Scientist: The target is the ComN-like post-transcriptional regulator from Bacillales: MIVLSYVKQPTQIDIIDKLKHVLSGSLSREEFSIWAYRWVENFDNRNQLSSIENEVHSNLIFLLAIDLEIEPTVYFHGDEEIAEWIGEVKKGKPLS

The starting antibody Fv is: VH: QVQLVQSGAEVKKPGASVKVSCKAFGYTLIYYIMHWVRQAPGQGLEWVGWILPHVGLTRYAQKFQGRVTMTRDTSISTAYMELSRLRSDDTAVYYCARSIYYFQEKGLGYWGQGTMVTVSS VL: DIQMTQSPSSVSASVGDRVTIACQASQSDSDNLNWYQQRPGKAPQLLIYKADNLESGVPSRFSGSGSGTDFTLTINSLQPEDFATYYCQQDESVRLTFGGGTKLEIK

Colleague: Every structure and outcome here is a computed prediction, with no experiment to confirm it.

Scientist: With each chain numbered sequentially, the first step is heavy Y102V, in CDR-H3. What does it do?

Colleague: Predicted binding stays about the same. Heavy Tyr102 rests against target Ala65, whereas the smaller valine meets target Phe76. Heavy Phe103 takes over the contact with Ala65, and heavy Leu52 reaches target Leu64. These nonpolar contacts may make up for the missing ring. With no net gain, the starting design remains the current lead.

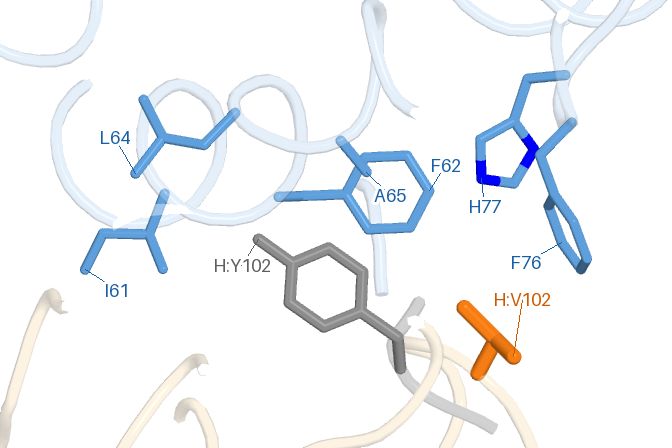
Heavy Y102V is shown near target Phe62, Ala65 and Phe76, with the old side chain in gray, the new one in orange and target residues in blue. Here and below, any dashes link polar atoms that lie close in one sampled model; a bond that most other predictions lack is treated as absent in the text.

Scientist: What about heavy E105P, in the same loop?

Colleague: Computed binding goes up sharply. Heavy Glu105 only grazes target Ser96, and the proline has no lasting contact of its own, so the benefit looks indirect. The antibody shifts on the target, bringing heavy Trp50 against target Ile61 and heavy Leu52 against target Leu64, while heavy Arg59 gains a hydrogen bond to the backbone of target Val40.

Proline restricts the backbone and may hold CDR-H3 in a shape that fits. Removing a negative charge could also help against this acidic target. The mutation is carried forward in the current lead.

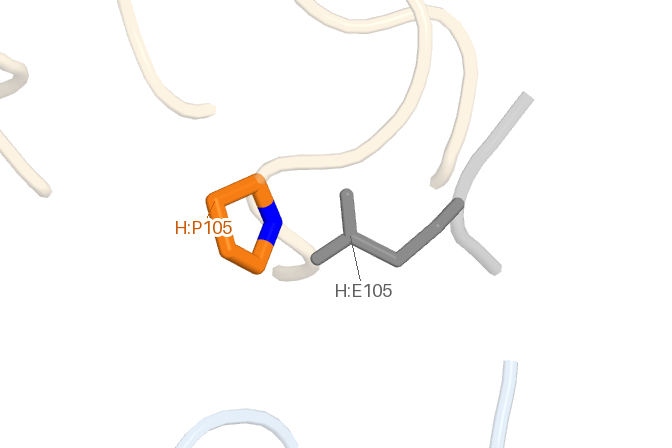
Heavy E105P is shown with the old binder laid onto the new pose and no target residue close enough to draw.

Scientist: How does heavy Y101H/light S93T compare with that?

Colleague: Predicted binding is far weaker, and neither mutation is kept. Heavy Tyr101 brushes target Ser96, while histidine finds no steady partner. At light position 93, serine and threonine both just skim target Asn54.

The larger changes lie elsewhere. Heavy Arg59 loses its bond to the target Val40 backbone and the salt bridge it makes with target Glu41 in the current lead, and light Val94 leaves target Ile61. A new hydrogen bond from heavy His54 to the backbone of target Leu64 apparently cannot compensate. Either mutation could be responsible.

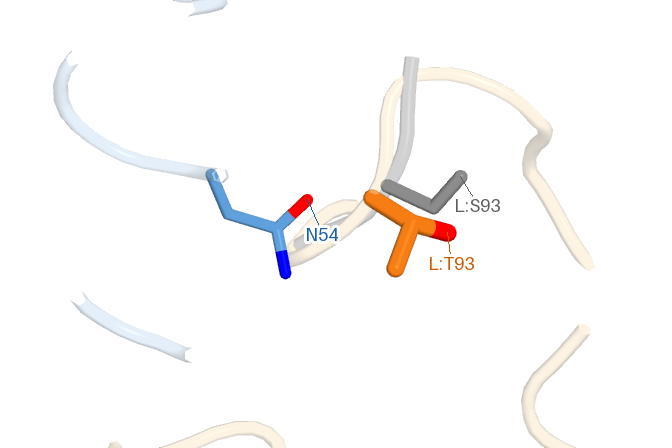
Light S93T is shown beside target Asn54.

Scientist: And light V94S, in CDR-L3?

Colleague: That sends computed binding down a long way. Light Val94 lies against target His57 and Ile61, along a helix, and the smaller, polar serine holds neither. The pose moves, heavy Leu57 comes off target Tyr37, and heavy Arg59 loses its links to target Val40 and Glu41. The valine's nonpolar contact seems to help seat the heavy chain too, and valine stays.

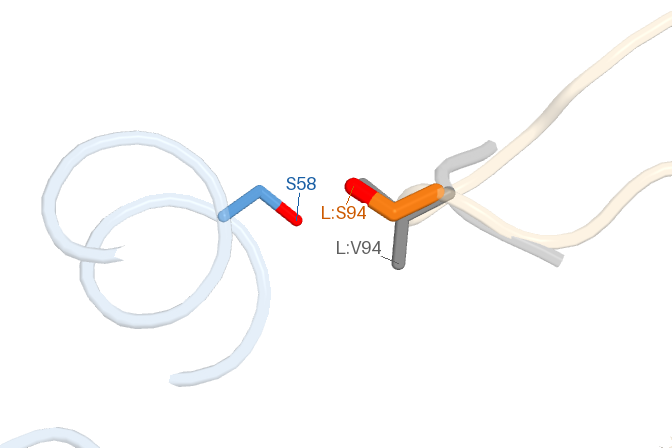
Light V94S is shown near target Ser58, with the old binder laid onto the new pose.

Scientist: What happens with heavy Y101R/F103V?

Colleague: The pair is predicted to bind much more weakly. In the current lead, heavy Phe103 sits against a hydrophobic patch of target Phe62, Leu64 and Ala65, while heavy Tyr101 hardly reaches the target. Valine would probably cover less of that patch. However, the variant cannot be placed reliably, so its contacts are unknown, and the arginine may share the blame.

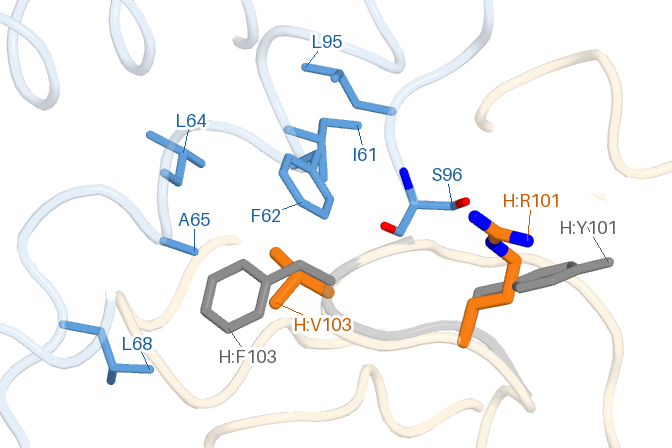
Heavy Y101R/F103V is shown with the variant laid onto the earlier design's pose, near target Phe62, Leu64, Ala65 and Ser96.

Scientist: Next is heavy Q104N/light E92Y. How does it fare?

Colleague: Computed binding falls steeply, so the current lead is unchanged. Heavy Gln104 hydrogen-bonds to the side chain of target Ser58 and the backbones of target Ser58 and Leu95, and leans on target Phe62. Asparagine has the same amide on a shorter arm, which may not reach those partners. Light Glu92 has only glancing contact with target Ser51 and Asn54. The variant's pose is uncertain, and this step does not separate the two mutations.

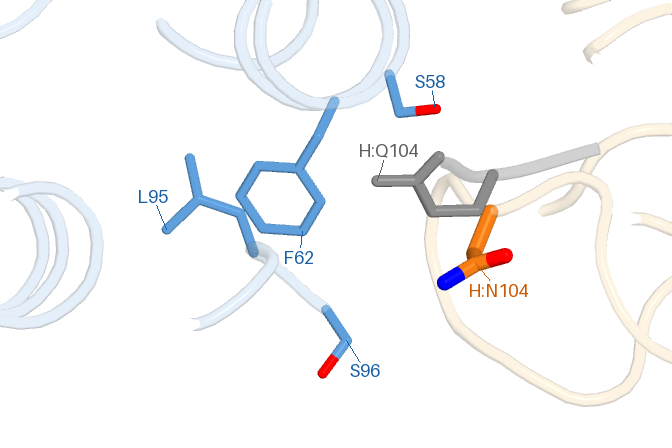
Heavy Q104N is shown with target Ser58, Phe62, Leu95 and Ser96.

Scientist: What does heavy L52M do, in CDR-H2?

Colleague: It makes predicted binding far weaker. Heavy Leu52 meets target Leu64, one branched hydrocarbon against another. Methionine is also nonpolar, but longer and more flexible, which suggests that shape matters here as well as hydrophobicity. No dependable pose emerges to show what the methionine does, and it is dropped.

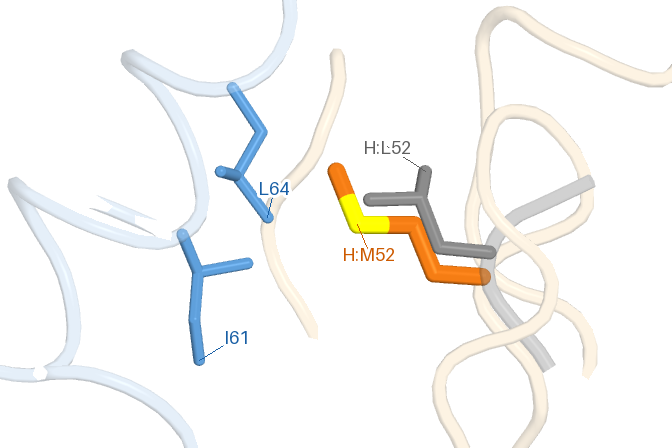
Heavy L52M is shown beside target Ile61 and Leu64.

Scientist: And heavy F103K?

Colleague: There is a large drop in computed binding. Here heavy Phe103 changes alone, so the loss belongs to this position. Its ring covers target Phe62, Leu64 and Ala65, which offer nothing to balance a lysine's charge. The new arrangement is unresolved, but the likely lesson is that this patch needs a broad nonpolar partner.

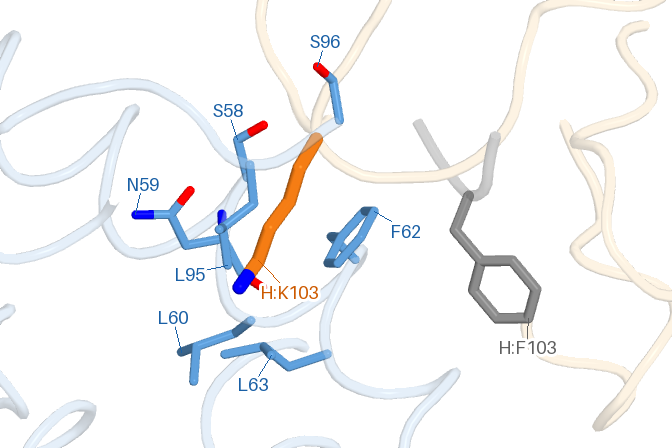
Heavy F103K is shown with the variant laid onto the earlier design's pose, near target Ser58, Phe62 and Leu95.

Scientist: Over on the light chain, what comes of S93R?

Colleague: Predicted binding is much weaker. Light Ser93 makes only faint contact with target Asn54, and the variant has no trustworthy pose, so the contacts do not explain the loss. One possibility is that a long, charged arginine does not fit at this point in the loop.

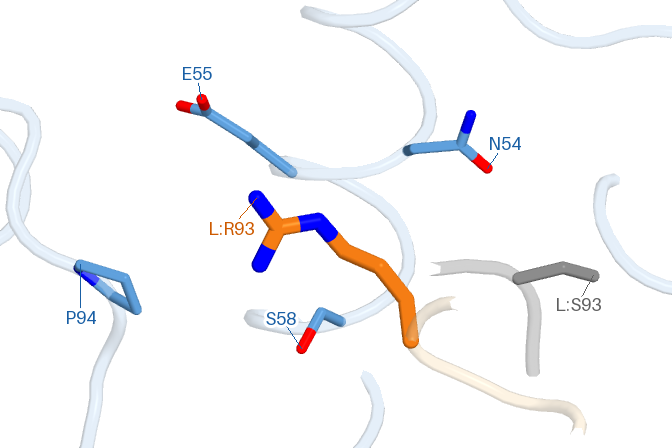
Light S93R is shown with target Asn54, Glu55, Ser58 and Pro94.

Scientist: How about heavy H54K/light V94H?

Colleague: Together they bring computed binding far down. Heavy His54 hydrogen-bonds to target Asp67 and rests on target Leu68. Lysine could in principle pair with the aspartate, but may not reproduce the ring's fit. At light position 94, a larger, more polar ring replaces the valine that meets target His57 and Ile61. The model cannot settle on a placement, and the cost cannot be divided between the mutations.

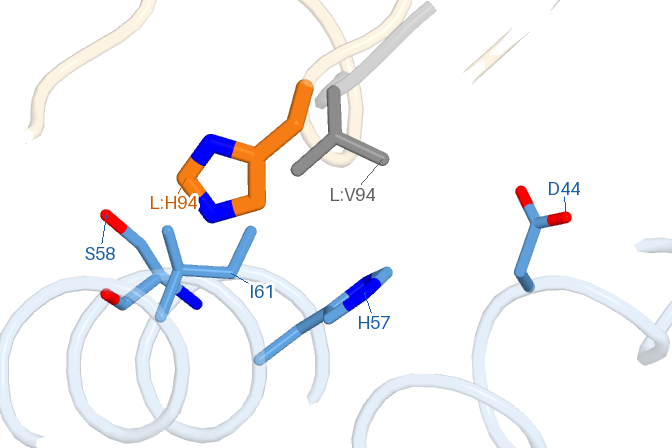
Light V94H is shown with the variant laid onto the earlier design's pose, near target Asp44, His57, Ser58 and Ile61.

Scientist: What is the result for heavy Y102W?

Colleague: Binding is predicted to be far weaker. In the current lead, heavy Tyr102 lies against target Phe62, Ala65 and His77, and hydrogen-bonds to that histidine. Tryptophan touches target Phe76 and His77, but gives up the hydrogen bond and the contacts with Phe62 and Ala65. The bulkier ring seems unable to sit where tyrosine does.

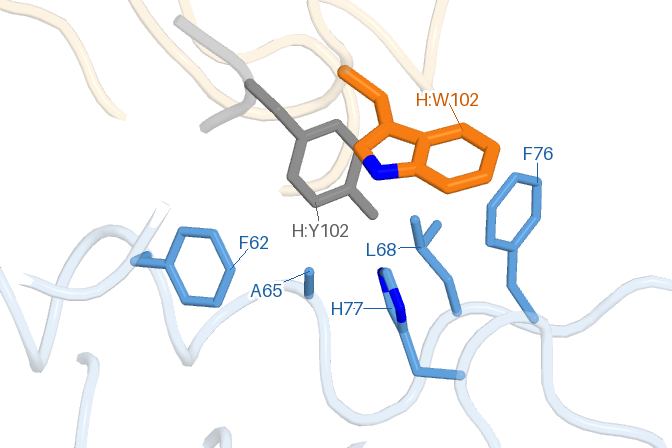
Heavy Y102W is shown among target Phe62, Ala65, Leu68, Phe76 and His77.

Scientist: And heavy Y102F?

Colleague: Computed binding goes down, though less than with tryptophan. Phenylalanine keeps tyrosine's neighbours and adds target Leu68 and Phe76. Heavy Arg59 also settles against target Val40, and light Glu92 against target Asn54. Without the hydroxyl, though, the hydrogen bond to target His77 is gone, and it appears to be worth more than the added packing.

That would also fit the neutral result for valine, since tyrosine makes no such bond in the starting design. The current lead keeps heavy Tyr102.

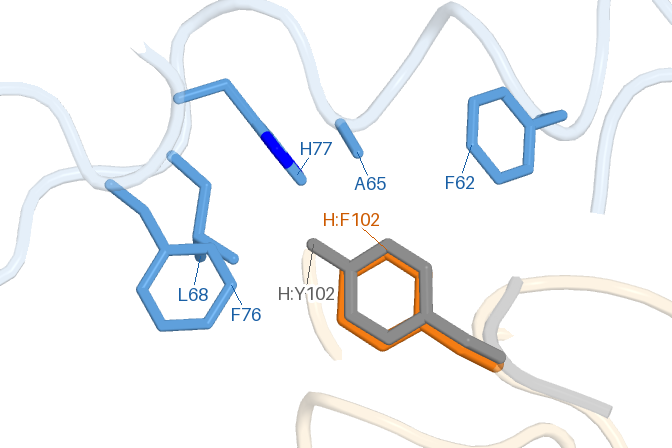
Heavy Y102F is shown among target Phe62, Ala65, Leu68, Phe76 and His77.

Scientist: Where does heavy Y31R/light V94W land?

Colleague: Far below the current lead in predicted binding. Heavy Tyr31, in CDR-H1, lays its ring against target Leu68 and Phe76, a nonpolar surface that probably suits arginine less well. Tryptophan at light position 94 remains hydrophobic but may be too large for the valine's place by target His57 and Ile61. Both ideas are tentative, because the mutations come together and the resulting pose is unreliable.

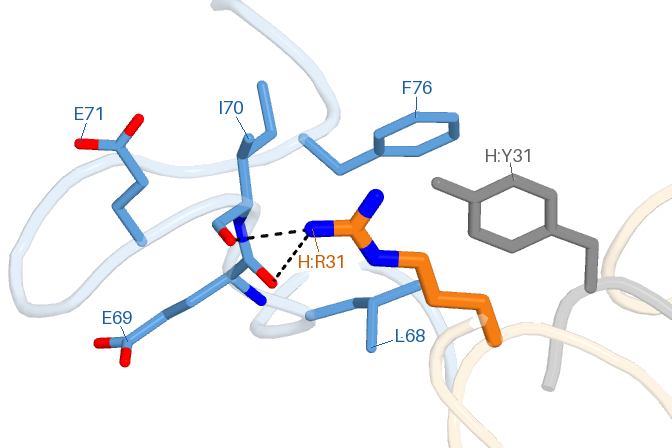
Heavy Y31R is shown near target Leu68, Glu69, Glu71 and Phe76.

Scientist: What about heavy Y101D on its own?

Colleague: Computed binding drops heavily. Heavy Tyr101 only brushes target Ser96, and aspartate makes no stable contact, so little changes locally. Yet heavy Arg59 loses its bonds to target Val40 and Glu41, and light Val94 parts from target Ile61. The same losses appear in the pair containing heavy Y101H. I would infer that the tyrosine supports the shape of the binding loops, although the added negative charge may also hurt.

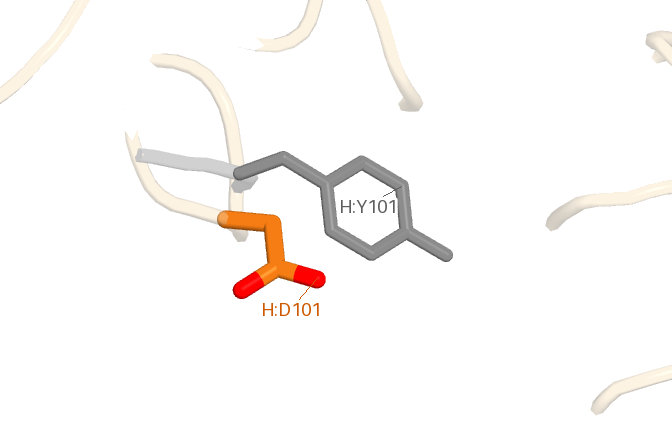
Heavy Y101D is shown with the old binder laid onto the new pose and no target residue near enough to draw.

Scientist: How does heavy V55T/light V94S turn out?

Colleague: Its predicted binding is much weaker. Heavy Val55 touches the ring of target Tyr37, and threonine swaps one of its methyl groups for a hydroxyl. Light Val94 again gives up the side chain that meets target His57 and Ile61, and the variant cannot be positioned with confidence. Since light V94S alone already causes a large loss, this step says little about the threonine.

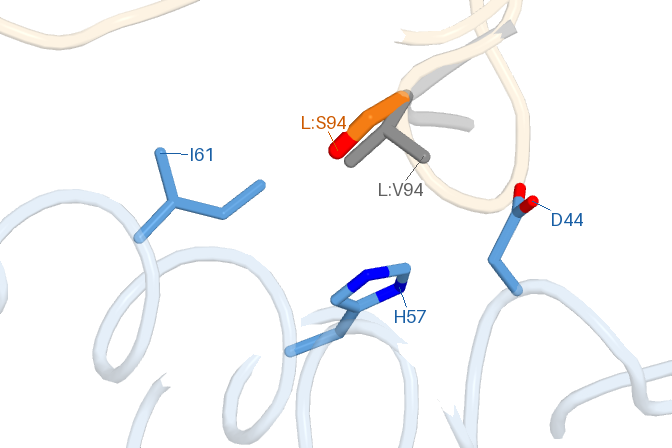
Light V94S is shown with the variant laid onto the earlier design's pose, near target Asp44, His57 and Ile61.

Scientist: And light V94N?

Colleague: Predicted binding is weaker, though the loss is smaller than with serine. Asparagine trades the valine's contacts with target His57 and Ile61 for a hydrogen bond to target Ser58. Heavy Arg59 bonds to target His57 while losing target Val40 and Glu41, heavy Tyr102 gains target Leu68, and heavy Trp50 leaves target Ile61. The new bonds may partly repay the lost nonpolar contact, but valine stays in the current lead.

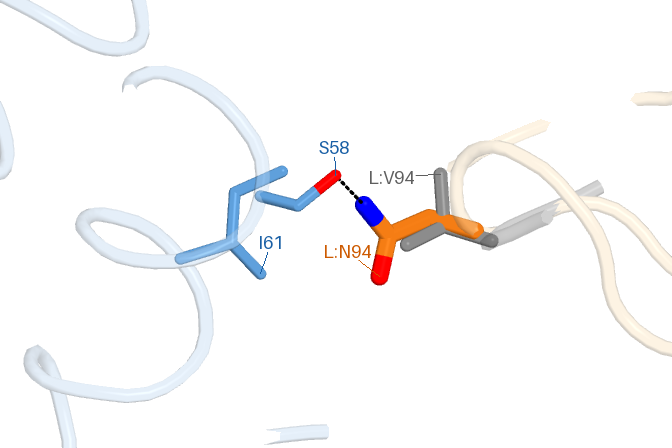
Light V94N is shown near target Ser58 and Ile61, with the old binder laid onto the new pose.

Scientist: What happens with heavy L52I/light E92Y?

Colleague: Computed binding goes up, and both mutations join the current lead. Light Tyr92 rests against target Asn54, which the glutamate only skims. Heavy Ile52 just grazes target Ile61 and Leu64, a lighter touch on Leu64 than leucine makes. Elsewhere, heavy His54 closes in on target Asp67, heavy Phe103 reaches target Leu68, and heavy Pro105 meets target Ile61 as heavy Trp50 leaves it. Heavy Arg59 loses its salt bridge to target Glu41, and heavy Gln104 its bond to the target Leu95 backbone.

The new packing, perhaps with the removal of another negative charge, seems to outweigh those losses, but neither mutation can be credited alone. Since light Tyr92 is acceptable here, heavy Q104N becomes the likelier cause of the earlier drop when those two are paired.

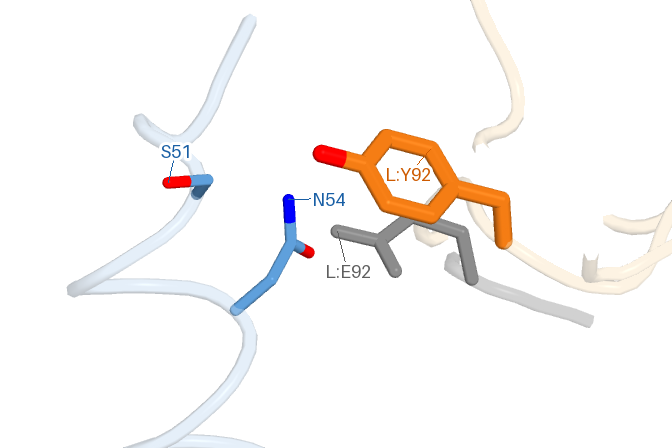
Light E92Y is shown beside target Ser51 and Asn54.

Scientist: Which design comes out best overall?

Colleague: The one carrying heavy L52I/E105P and light E92Y. Its predicted binding is far stronger than the starting design's, and its interface is modelled with confidence.

Its sequence is: VH: QVQLVQSGAEVKKPGASVKVSCKAFGYTLIYYIMHWVRQAPGQGLEWVGWIIPHVGLTRYAQKFQGRVTMTRDTSISTAYMELSRLRSDDTAVYYCARSIYYFQPKGLGYWGQGTMVTVSS VL: DIQMTQSPSSVSASVGDRVTIACQASQSDSDNLNWYQQRPGKAPQLLIYKADNLESGVPSRFSGSGSGTDFTLTINSLQPEDFATYYCQQDYSVRLTFGGGTKLEIK

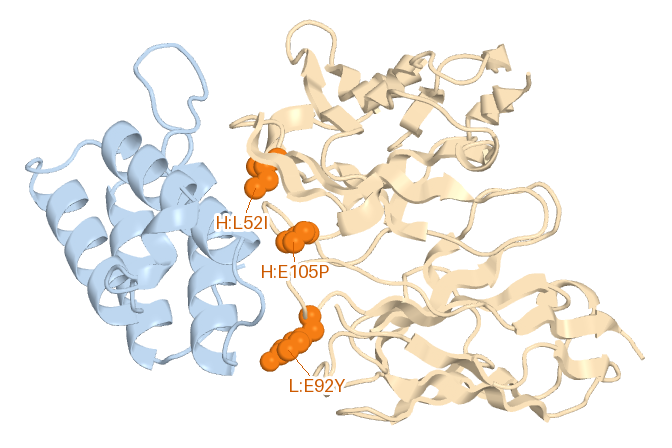
The whole final complex is shown with the target in pale blue, the binder in pale orange and the side chains that differ from the start as orange spheres.

Scientist: So what does this target want from a binder?

Colleague: The predictions favor aromatic cover for the hydrophobic surface of target Phe62, Leu64, Ala65, Leu68 and Phe76. Heavy Tyr102 and Phe103 supply the centre of it, with heavy Ile30 and Tyr31 alongside, while heavy Val55 and Leu57 cover the area around target Tyr37. Polar partners complete the fit: the hydroxyl of heavy Tyr102 with target His77, heavy Gln104 with target Ser58, heavy His54 with target Asp67, and heavy Arg59 with target Asp44 and His57. Of these positions, single mutations directly support only heavy Tyr102 and Phe103.

They also favor proline at heavy 105 and tyrosine at heavy 101, probably for loop shape, and a compact nonpolar valine at light 94, which meets target Leu49 in the final complex. A branched aliphatic residue suits heavy 52, with isoleucine doing well when paired with tyrosine at light 92.

The changes to avoid are lysine at heavy 103, aspartate at heavy 101, arginine at light 93, methionine at heavy 52, small polar residues at light 94, and a ring at heavy 102 that is bulkier or lacks the hydroxyl. Even a residue that scarcely touches this target can have a large effect on predicted binding.